Researcher: The target is a winged helix DNA-binding domain-containing protein from Polynucleobacter meluiroseus.

Target sequence: MEFINIMENTRFKKELPSYLRFIQLVESIGLMKLSPELDDLEAHLLDRIAINALSGTHVQIGEMLALSQLGSQATIHNRIKRLTANGYLSVRIDQADARRKYLIPTSLAKKRFDVLSKALNKAVLGA

Starting minibinder: MSMSDLSEEQREEIRRMARKAAELLKENGLYENEDVRDAVVLQLQVPTHRKFGDVDVEEADKFINEVIDEQ

Here is the predicted structure of the unmutated complex.
């Protein structure tokens, strides 16, 4: 019955799964449009680079360009450049081999992860 | 780089951006929303970095928040 489904949908909306509450919080964060936002690919690349860095593995630009399932090399390279220009990544050149360039998350990237982590915690805890 | 390394003109441009952000927060009923406000402060640091370089993130955060609080 459509009326019963409406009532259950209303109750479900008030008790959104934590993941959907997190998505709502993240979207409300983006309302102001005060600077270029990260697109989905930029955010994904930044997440992968940061995960590797925290695991003790330095990520080379060439390793990111090889992720063909995420896009063309030109597209990925463009997004890495945008992340760098916007302050989320820095490039460190290997002292022993100048052809090796490592991508290092910045303290601005850390602040981004702290903001997102706070939103995730609120979504999980109901705060 | 420290916020004190910036010129007064550069700091005033950051203040201008922060005041505009505070206005938008109030217009949208979000001035008291800590999560949105934290994200707005983060968003303002991107143009700061693009224009003025790698300013200390914690100092910029404090500077921007102080301006927003004054509104």
């Amino acid at each position: 019955m459509e009326f019963i489904n409406i009532m259950e949908n209303t109750r479900f909306k008030k008790e959104l799964p934590s993941y959907l509450r997190f998505i709502q919080l993240v979207e409300s964060i983006g309302l102001m449009k005060l600077s270029p936002e990260l697109d989905d690919l930029e955010a994904h690349l930044l997440d992968r680079i940061a995960i590797n860095a925290l695991s003790g593995t330095h990520v080379q630009i060439g390793e990111m360009l090889a992720l063909s399932q995420l896009g063309s090399q030109a597209t990925i390279h463009n997004r890495i450049k945008r992340l760098t220009a916007n302050g989320y990544l820095s490039v460190r050149i290997d002292q022993a081999d100048a052809r090796r360039k490592y991508l290092i998350p910045t303290s601005l990237a850390k602040k981004r992860f702290d903001v997102l982590s706070k939103a995730l915690n609120k979504a999980v805890l109901g705060a | 780089m420290s916020m004190s390394d910036l010129s007064e003109e550069q700091r005033e441009e950051i203040r201008r951006m922060a005041r505009k952000a505070a206005e938008l927060l109030k217009e949208n009923g979000l001035y008291e929303n800590e999560d949105v406000r934290d994200a707005v402060v983060l968003q303002l640091q991107v143009p700061t970095h693009r224009k003025f370089g790698d300013v200390d993130v914690e100092e910029a955060d404090k500077f921007i928040n102080e301006v927003i609080d004054e509104q």

Modeller: Every structure and binding effect here is computed from predicted complexes and their interface scores, not measured.

Researcher: What happens with glutamate in place of the binder's Gln43, in helix 2?

Modeller: It is predicted to be neutral, so the starting design remains the running best. Both residues hydrogen-bond to the backbone of target Leu34 and, through their own backbone, to target Ser35. Their similar shape seems to matter more than charge.

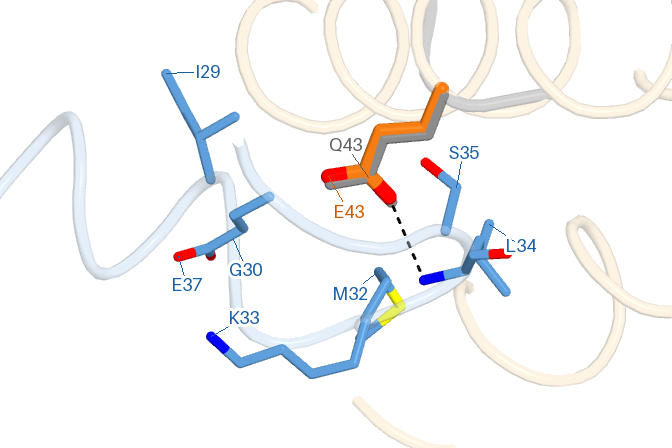
Glutamate in place of Gln43 near target Leu34 and Ser35, with the old side chain gray, the new one orange and target residues blue. Each close-up shows one of several predicted models, with close polar atoms joined by dashes; the description keeps to bonds found in a majority of the models.

Researcher: And lysine in place of the binder's loop residue Leu30, with arginine in place of Ala39 in helix 2?

Modeller: The pair underperforms in silico and is dropped. Leu30 grazes target Leu31 and Met32, while Ala39 rests against target Ile29. The variant has no reliable pose, but a long, charged arginine may fit poorly against that isoleucine.

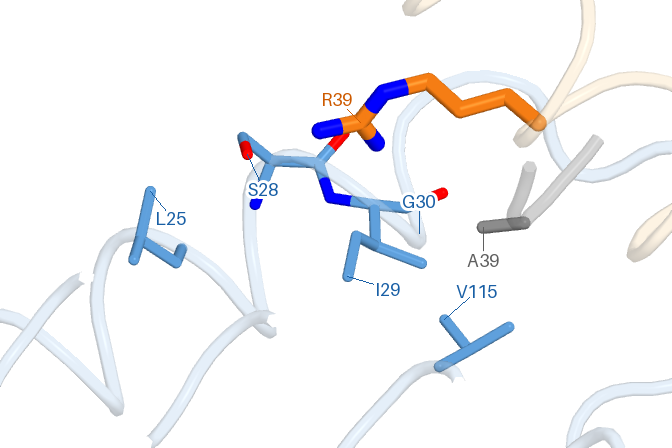
Arginine in place of Ala39 near target Ile29 and Val115, overlaid on the earlier pose.

Researcher: In the binder's helix 1, what about valine in place of Leu24 and histidine in place of Leu25?

Modeller: That is a predicted loss, and the docking becomes uncertain. Both leucines lie against target Met32. Shortening one and making the other polar plausibly weakens this hydrophobic contact, so both stay.

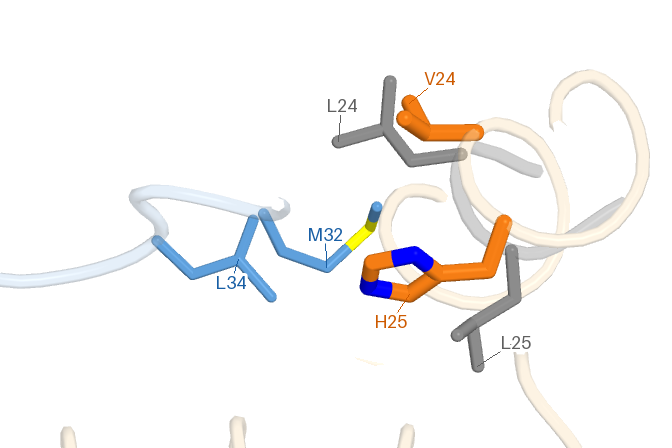
Valine in place of Leu24 and histidine in place of Leu25 near target Met32 and Leu34, overlaid on the earlier pose.

Researcher: Suppose the binder has valine in place of Leu30 and asparagine in place of Arg50, in helix 2?

Modeller: The variant is inferior by the score and is set aside. Arg50 hydrogen-bonds to target Asn86, which the shorter asparagine might not reach. With two edits and no dependable pose, that is conjecture.

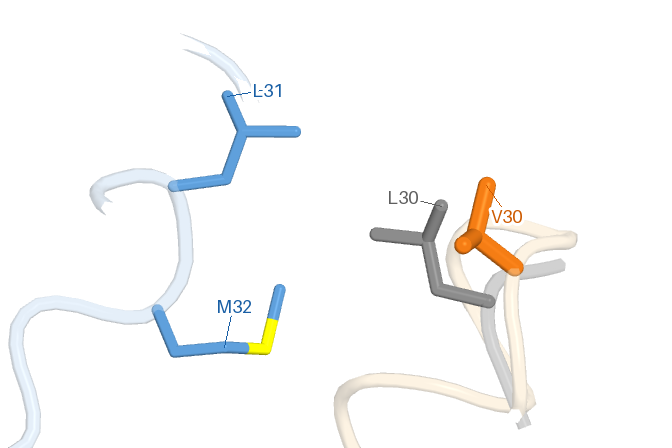
Valine in place of Leu30 near target Leu31 and Met32, overlaid on the earlier pose.

Researcher: How does asparagine in place of the binder's His49, also in helix 2, fare?

Modeller: It is predicted to be deleterious, so histidine stays. The ring sits against target Asn86 and Gly87. The variant cannot be placed confidently, but asparagine probably offers too little surface there.

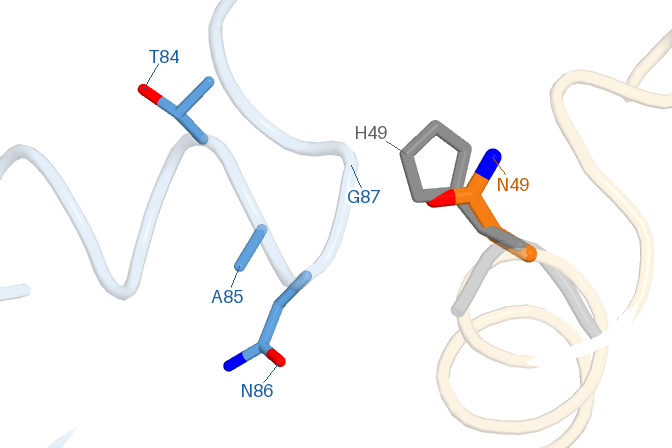
Asparagine in place of His49 near target Asn86 and Gly87, overlaid on the earlier pose.

Researcher: What about glutamate in place of the binder's Leu30, with lysine in place of Arg50?

Modeller: This underperforms the starting design in silico, with no trustworthy pose. Lysine keeps the charge but may not reproduce arginine's hydrogen bond to target Asn86. Glutamate puts a charge beside hydrophobic target Leu31 and Met32. Either could be responsible.

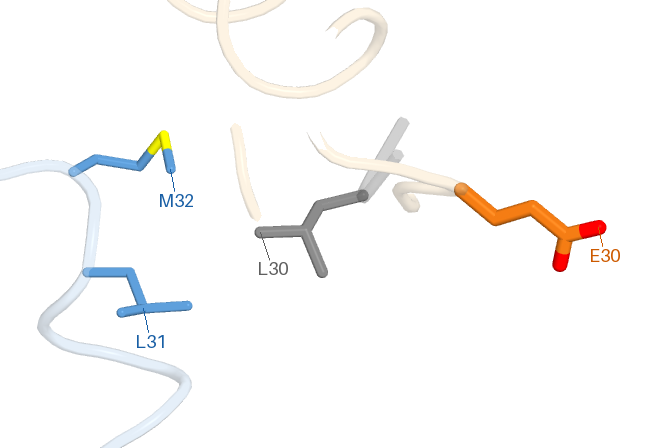
Glutamate in place of Leu30 near target Leu31 and Met32, overlaid on the earlier pose.

Researcher: In the binder's helix 2, what about valine in place of Asp35 and tyrosine in place of His49?

Modeller: Together they give a predicted gain and become the running best. Asp35 forms salt bridges with target Lys118 and Lys122; valine instead nestles against both lysines and Ala119. Tyrosine keeps histidine's contacts and adds target Ala85. Binder Ala21 and Leu24 also meet target Leu34. Broader packing may outweigh the lost salt bridges, though neither edit can be credited alone.

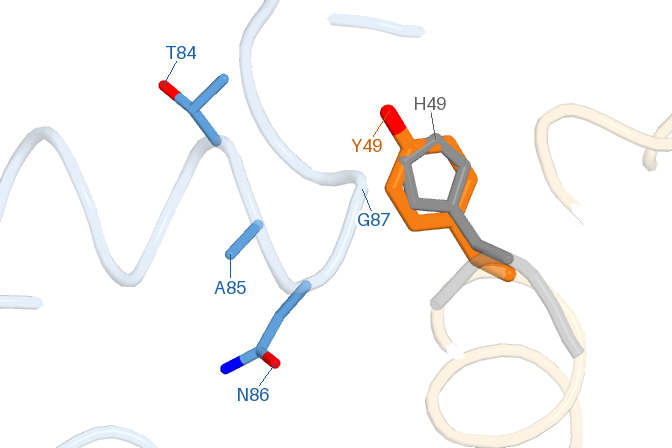
Tyrosine in place of His49 beside target Ala85, Asn86 and Gly87.

Researcher: And threonine in place of the binder's Asp38, along the same helix?

Modeller: That brings a large predicted loss, so aspartate stays. Asp38 forms a salt bridge with target Lys118, which uncharged threonine cannot replace. The pose becomes unreliable, suggesting that this charge pair is an anchor.

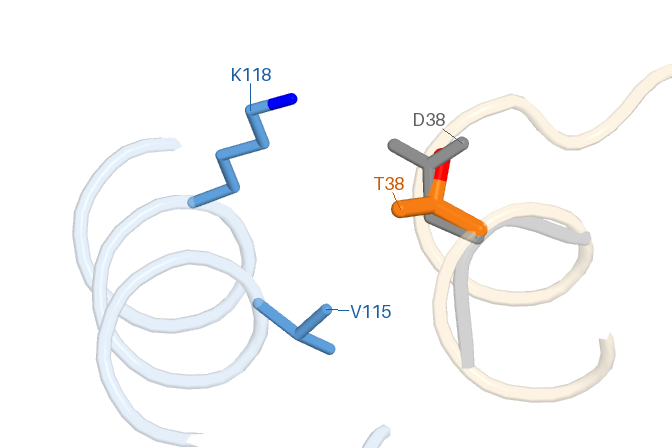
Threonine in place of Asp38 near target Val115 and Lys118.

Researcher: What if the binder's helix 2 has lysine in place of Gln43 and isoleucine in place of Val46?

Modeller: The variant is inferior by the score, and neither edit is kept. Lysine trades packing on target Leu34 for contact with Ile29 and a salt bridge to Glu37. Isoleucine touches target Asn86 and Tyr88, as valine does. These contacts don't clearly explain the loss.

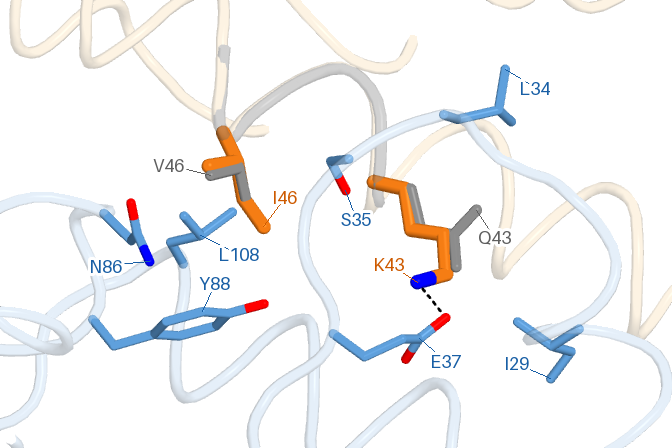
Lysine in place of Gln43 and isoleucine in place of Val46 near target Ile29, Glu37, Asn86 and Tyr88.

Researcher: What about tyrosine in place of the binder's Gln43?

Modeller: It underperforms in silico and is discarded. Glutamine fits against target Leu34 and Ser35, whereas the variant has no convincing pose. A rigid ring may be too bulky beside this target loop.

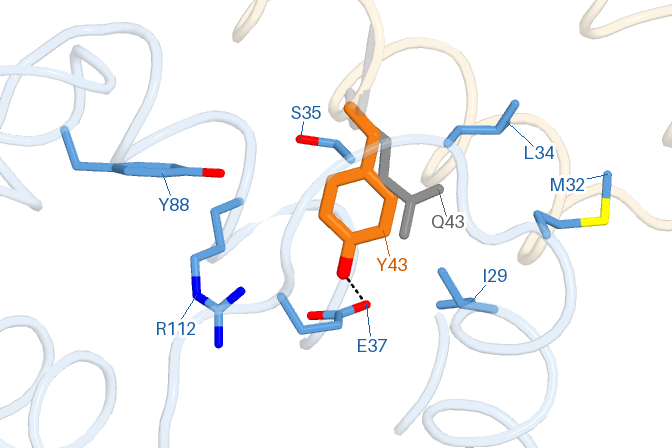
Tyrosine in place of Gln43 near target Leu34 and Ser35.

Researcher: Take lysine in place of the binder's Leu25 and phenylalanine in place of Leu42, in helix 2.

Modeller: The pair is predicted to be strongly deleterious and is rejected. Leu25 now only brushes target Met32, but Leu42 sits among target Leu108, Lys111, Arg112 and Val115. Crowding by phenylalanine is a plausible cause, although the uncertain pose and second edit leave that open.

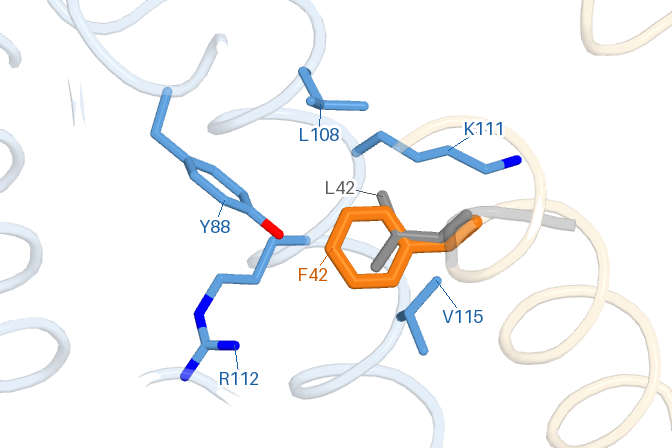
Phenylalanine in place of Leu42 among target Leu108, Lys111, Arg112 and Val115.

Researcher: And arginine in place of the binder's Asn28, in helix 1, with lysine in place of Pro47, in helix 2?

Modeller: This outperforms the running best in silico by a wide margin and replaces it. Asn28 leans on target Met32, while the longer arginine hydrogen-bonds to the backbone of target Leu31. Position 47 hardly meets the target either way, but removing proline may steady the helix.

Elsewhere, binder Gln45 gains packing and a hydrogen bond with target Lys111, and binder Leu24 shifts from target Leu34 to Met32. Binder Ala21 loses target Leu34, and binder Gln43 its backbone bond to target Ser35. The gain belongs to the pair.

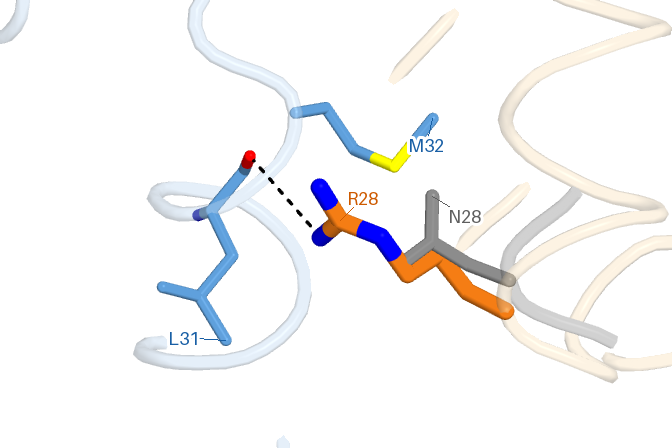
Arginine in place of Asn28 beside target Leu31 and Met32.

Researcher: What does glycine in place of the binder's Ala39 do?

Modeller: It is superior by the score and joins the running best. Alanine presses on target Ile29, glycine only skims Ile29 and Val115, and binder Arg28 gains packing on target Met32. Glycine usually destabilizes helices, but losing the methyl may let this one settle more comfortably. That fits the earlier loss with arginine here.

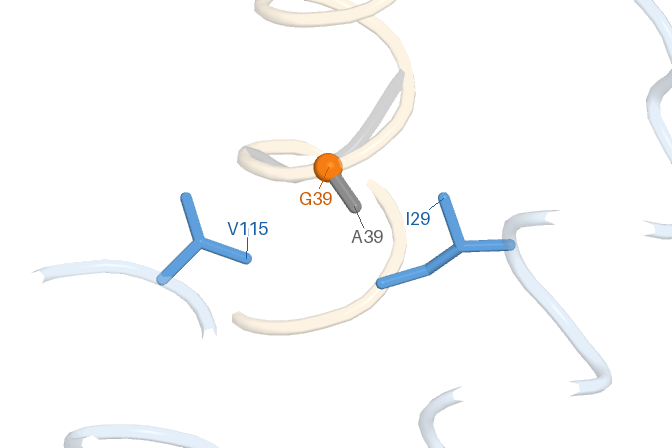
Glycine in place of Ala39 near target Ile29 and Val115.

Researcher: And alanine in place of the binder's Val36, one helical turn earlier?

Modeller: A predicted loss, so valine stays. It covers target Ser28 and Ile29, while alanine scarcely reaches Ile29. The branched side chain apparently fills useful space.

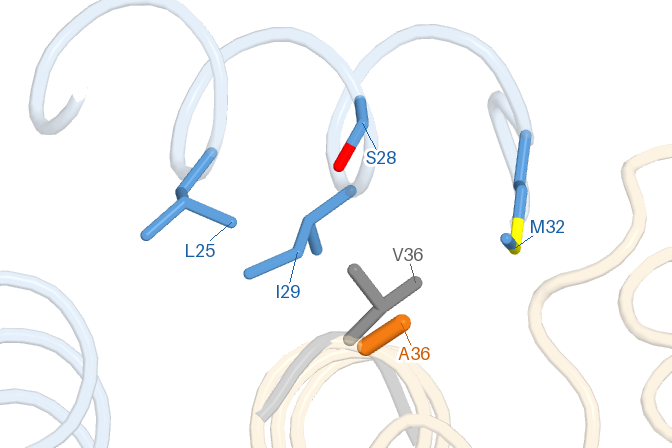
Alanine in place of Val36 near target Ser28 and Ile29.

Researcher: What about glutamate in place of the binder's Gln43, now with isoleucine in place of Val46?

Modeller: The combination underperforms in silico and is dropped. Glutamate keeps the packing on target Ile29 and Leu34, but its hydrogen bond goes to the backbone of Leu34 rather than Ile29. Isoleucine loses valine's contact with target Leu108, which binder Tyr49 picks up. Both variants carrying Ile46 lose ground, making it suspect, though glutamate's earlier neutrality was in a different background.

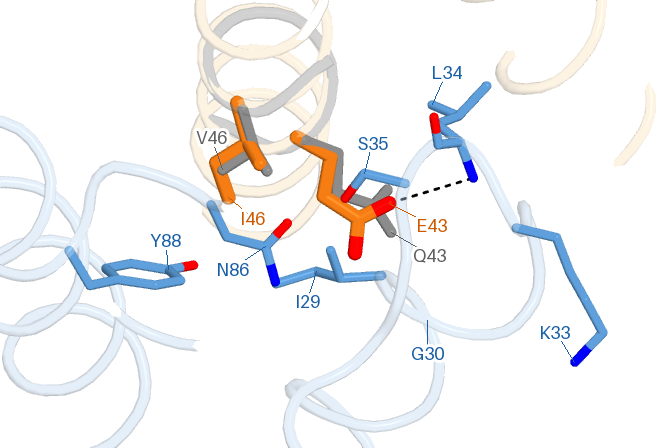
Glutamate in place of Gln43 and isoleucine in place of Val46 near target Ile29, Leu34, Asn86 and Tyr88.

Researcher: Consider aspartate in place of the binder's loop residue Asn33, with leucine in place of Gln43.

Modeller: The pair is predicted to be neutral, leaving the running best unchanged. Aspartate turns a faint contact with target Lys122 into a salt bridge. Leucine gives up the hydrogen bond to target Ile29 but packs on Ile29, Leu34 and Ser35, with a backbone bond to Ser35. Binder Ala21 regains target Leu34. These changes may offset each other.

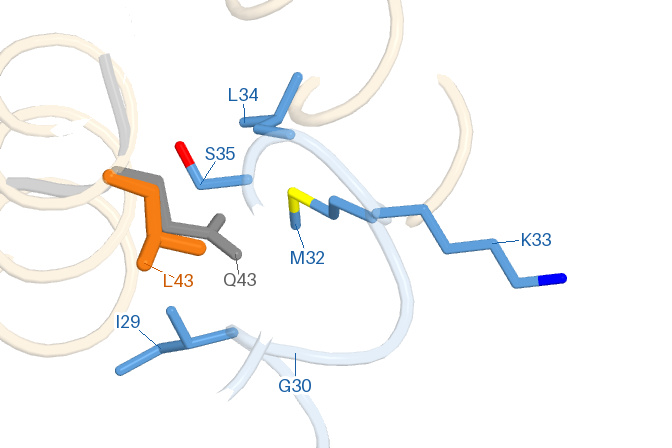
Leucine in place of Gln43 near target Ile29, Leu34 and Ser35.

Researcher: What about tryptophan in place of Gln45 and histidine in place of Tyr49, in the binder's helix 2?

Modeller: That variant is far inferior by the score and is not kept. Tryptophan still touches target Leu108 but loses glutamine's packing and hydrogen bond with Lys111. Histidine no longer reaches target Ala85, and binder Val57 loses target Leu108. The damage probably reflects several lost contacts.

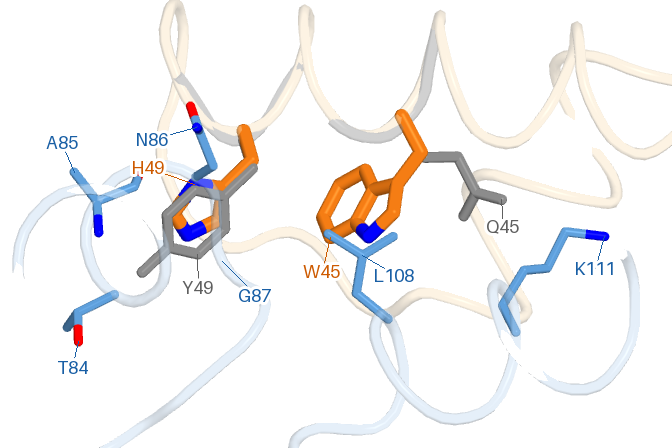
Tryptophan in place of Gln45 and histidine in place of Tyr49 near target Ala85, Leu108 and Lys111.

Researcher: And arginine in place of the binder's Glu23, in helix 1?

Modeller: It makes no appreciable difference in silico and is not adopted. Neither residue holds a lasting contact with the target, which may explain the tolerance for reversed charge. Binder Asn33 gains a hydrogen bond to target Lys122 without evident benefit.

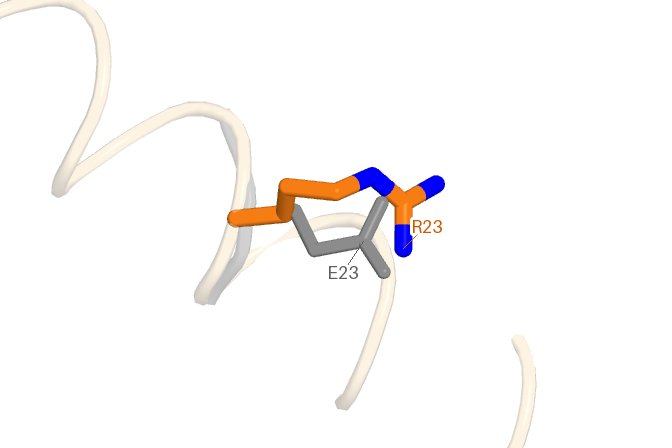
Arginine in place of Glu23, with no target residue close enough to draw.

Researcher: Which design is best overall?

Modeller: The one carrying Arg28, Val35, Gly39, Lys47 and Tyr49. It far outperforms the start in silico, with a confidently predicted interface.

Final sequence: MSMSDLSEEQREEIRRMARKAAELLKERGLYENEVVRDGVVLQLQVKTYRKFGDVDVEEADKFINEVIDEQ

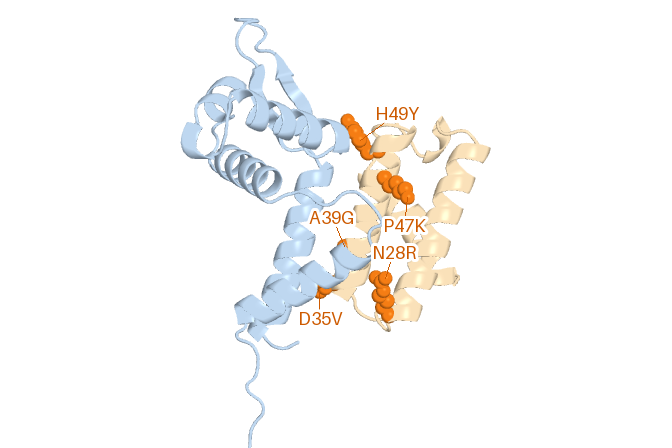
The final complex, with the target pale blue, the binder pale orange and changed side chains as orange spheres.

Researcher: What does this target want from a binder?

Modeller: The predictions favor a closely fitted helix 2. Binder Val35 packs by target Lys118 and Lys122, Val36 covers target Ile29, and Gly39 leaves room beside it. Binder Leu42 and Val46 meet target Leu108, while Tyr49 spans target Ala85 to Gly87. Binder Leu24, Leu30, Val40 and Leu44 supply hydrophobic cover for target Met32 and Leu34.

The favored polar links join binder Glu34 and Asp38 to target Lys118, Gln45 and Asp61 to target Lys111, Arg50 to target Asn86, and Arg28 to the backbone of target Leu31. Binder position 43 suits glutamine and can tolerate glutamate or leucine in some settings.

The predictions argue against removing the binder's charge at 38, shrinking 36 or 49, or placing tyrosine at 43. More tentatively, since those edits come in pairs, they discourage extra bulk at 39, 42, 45 and 46.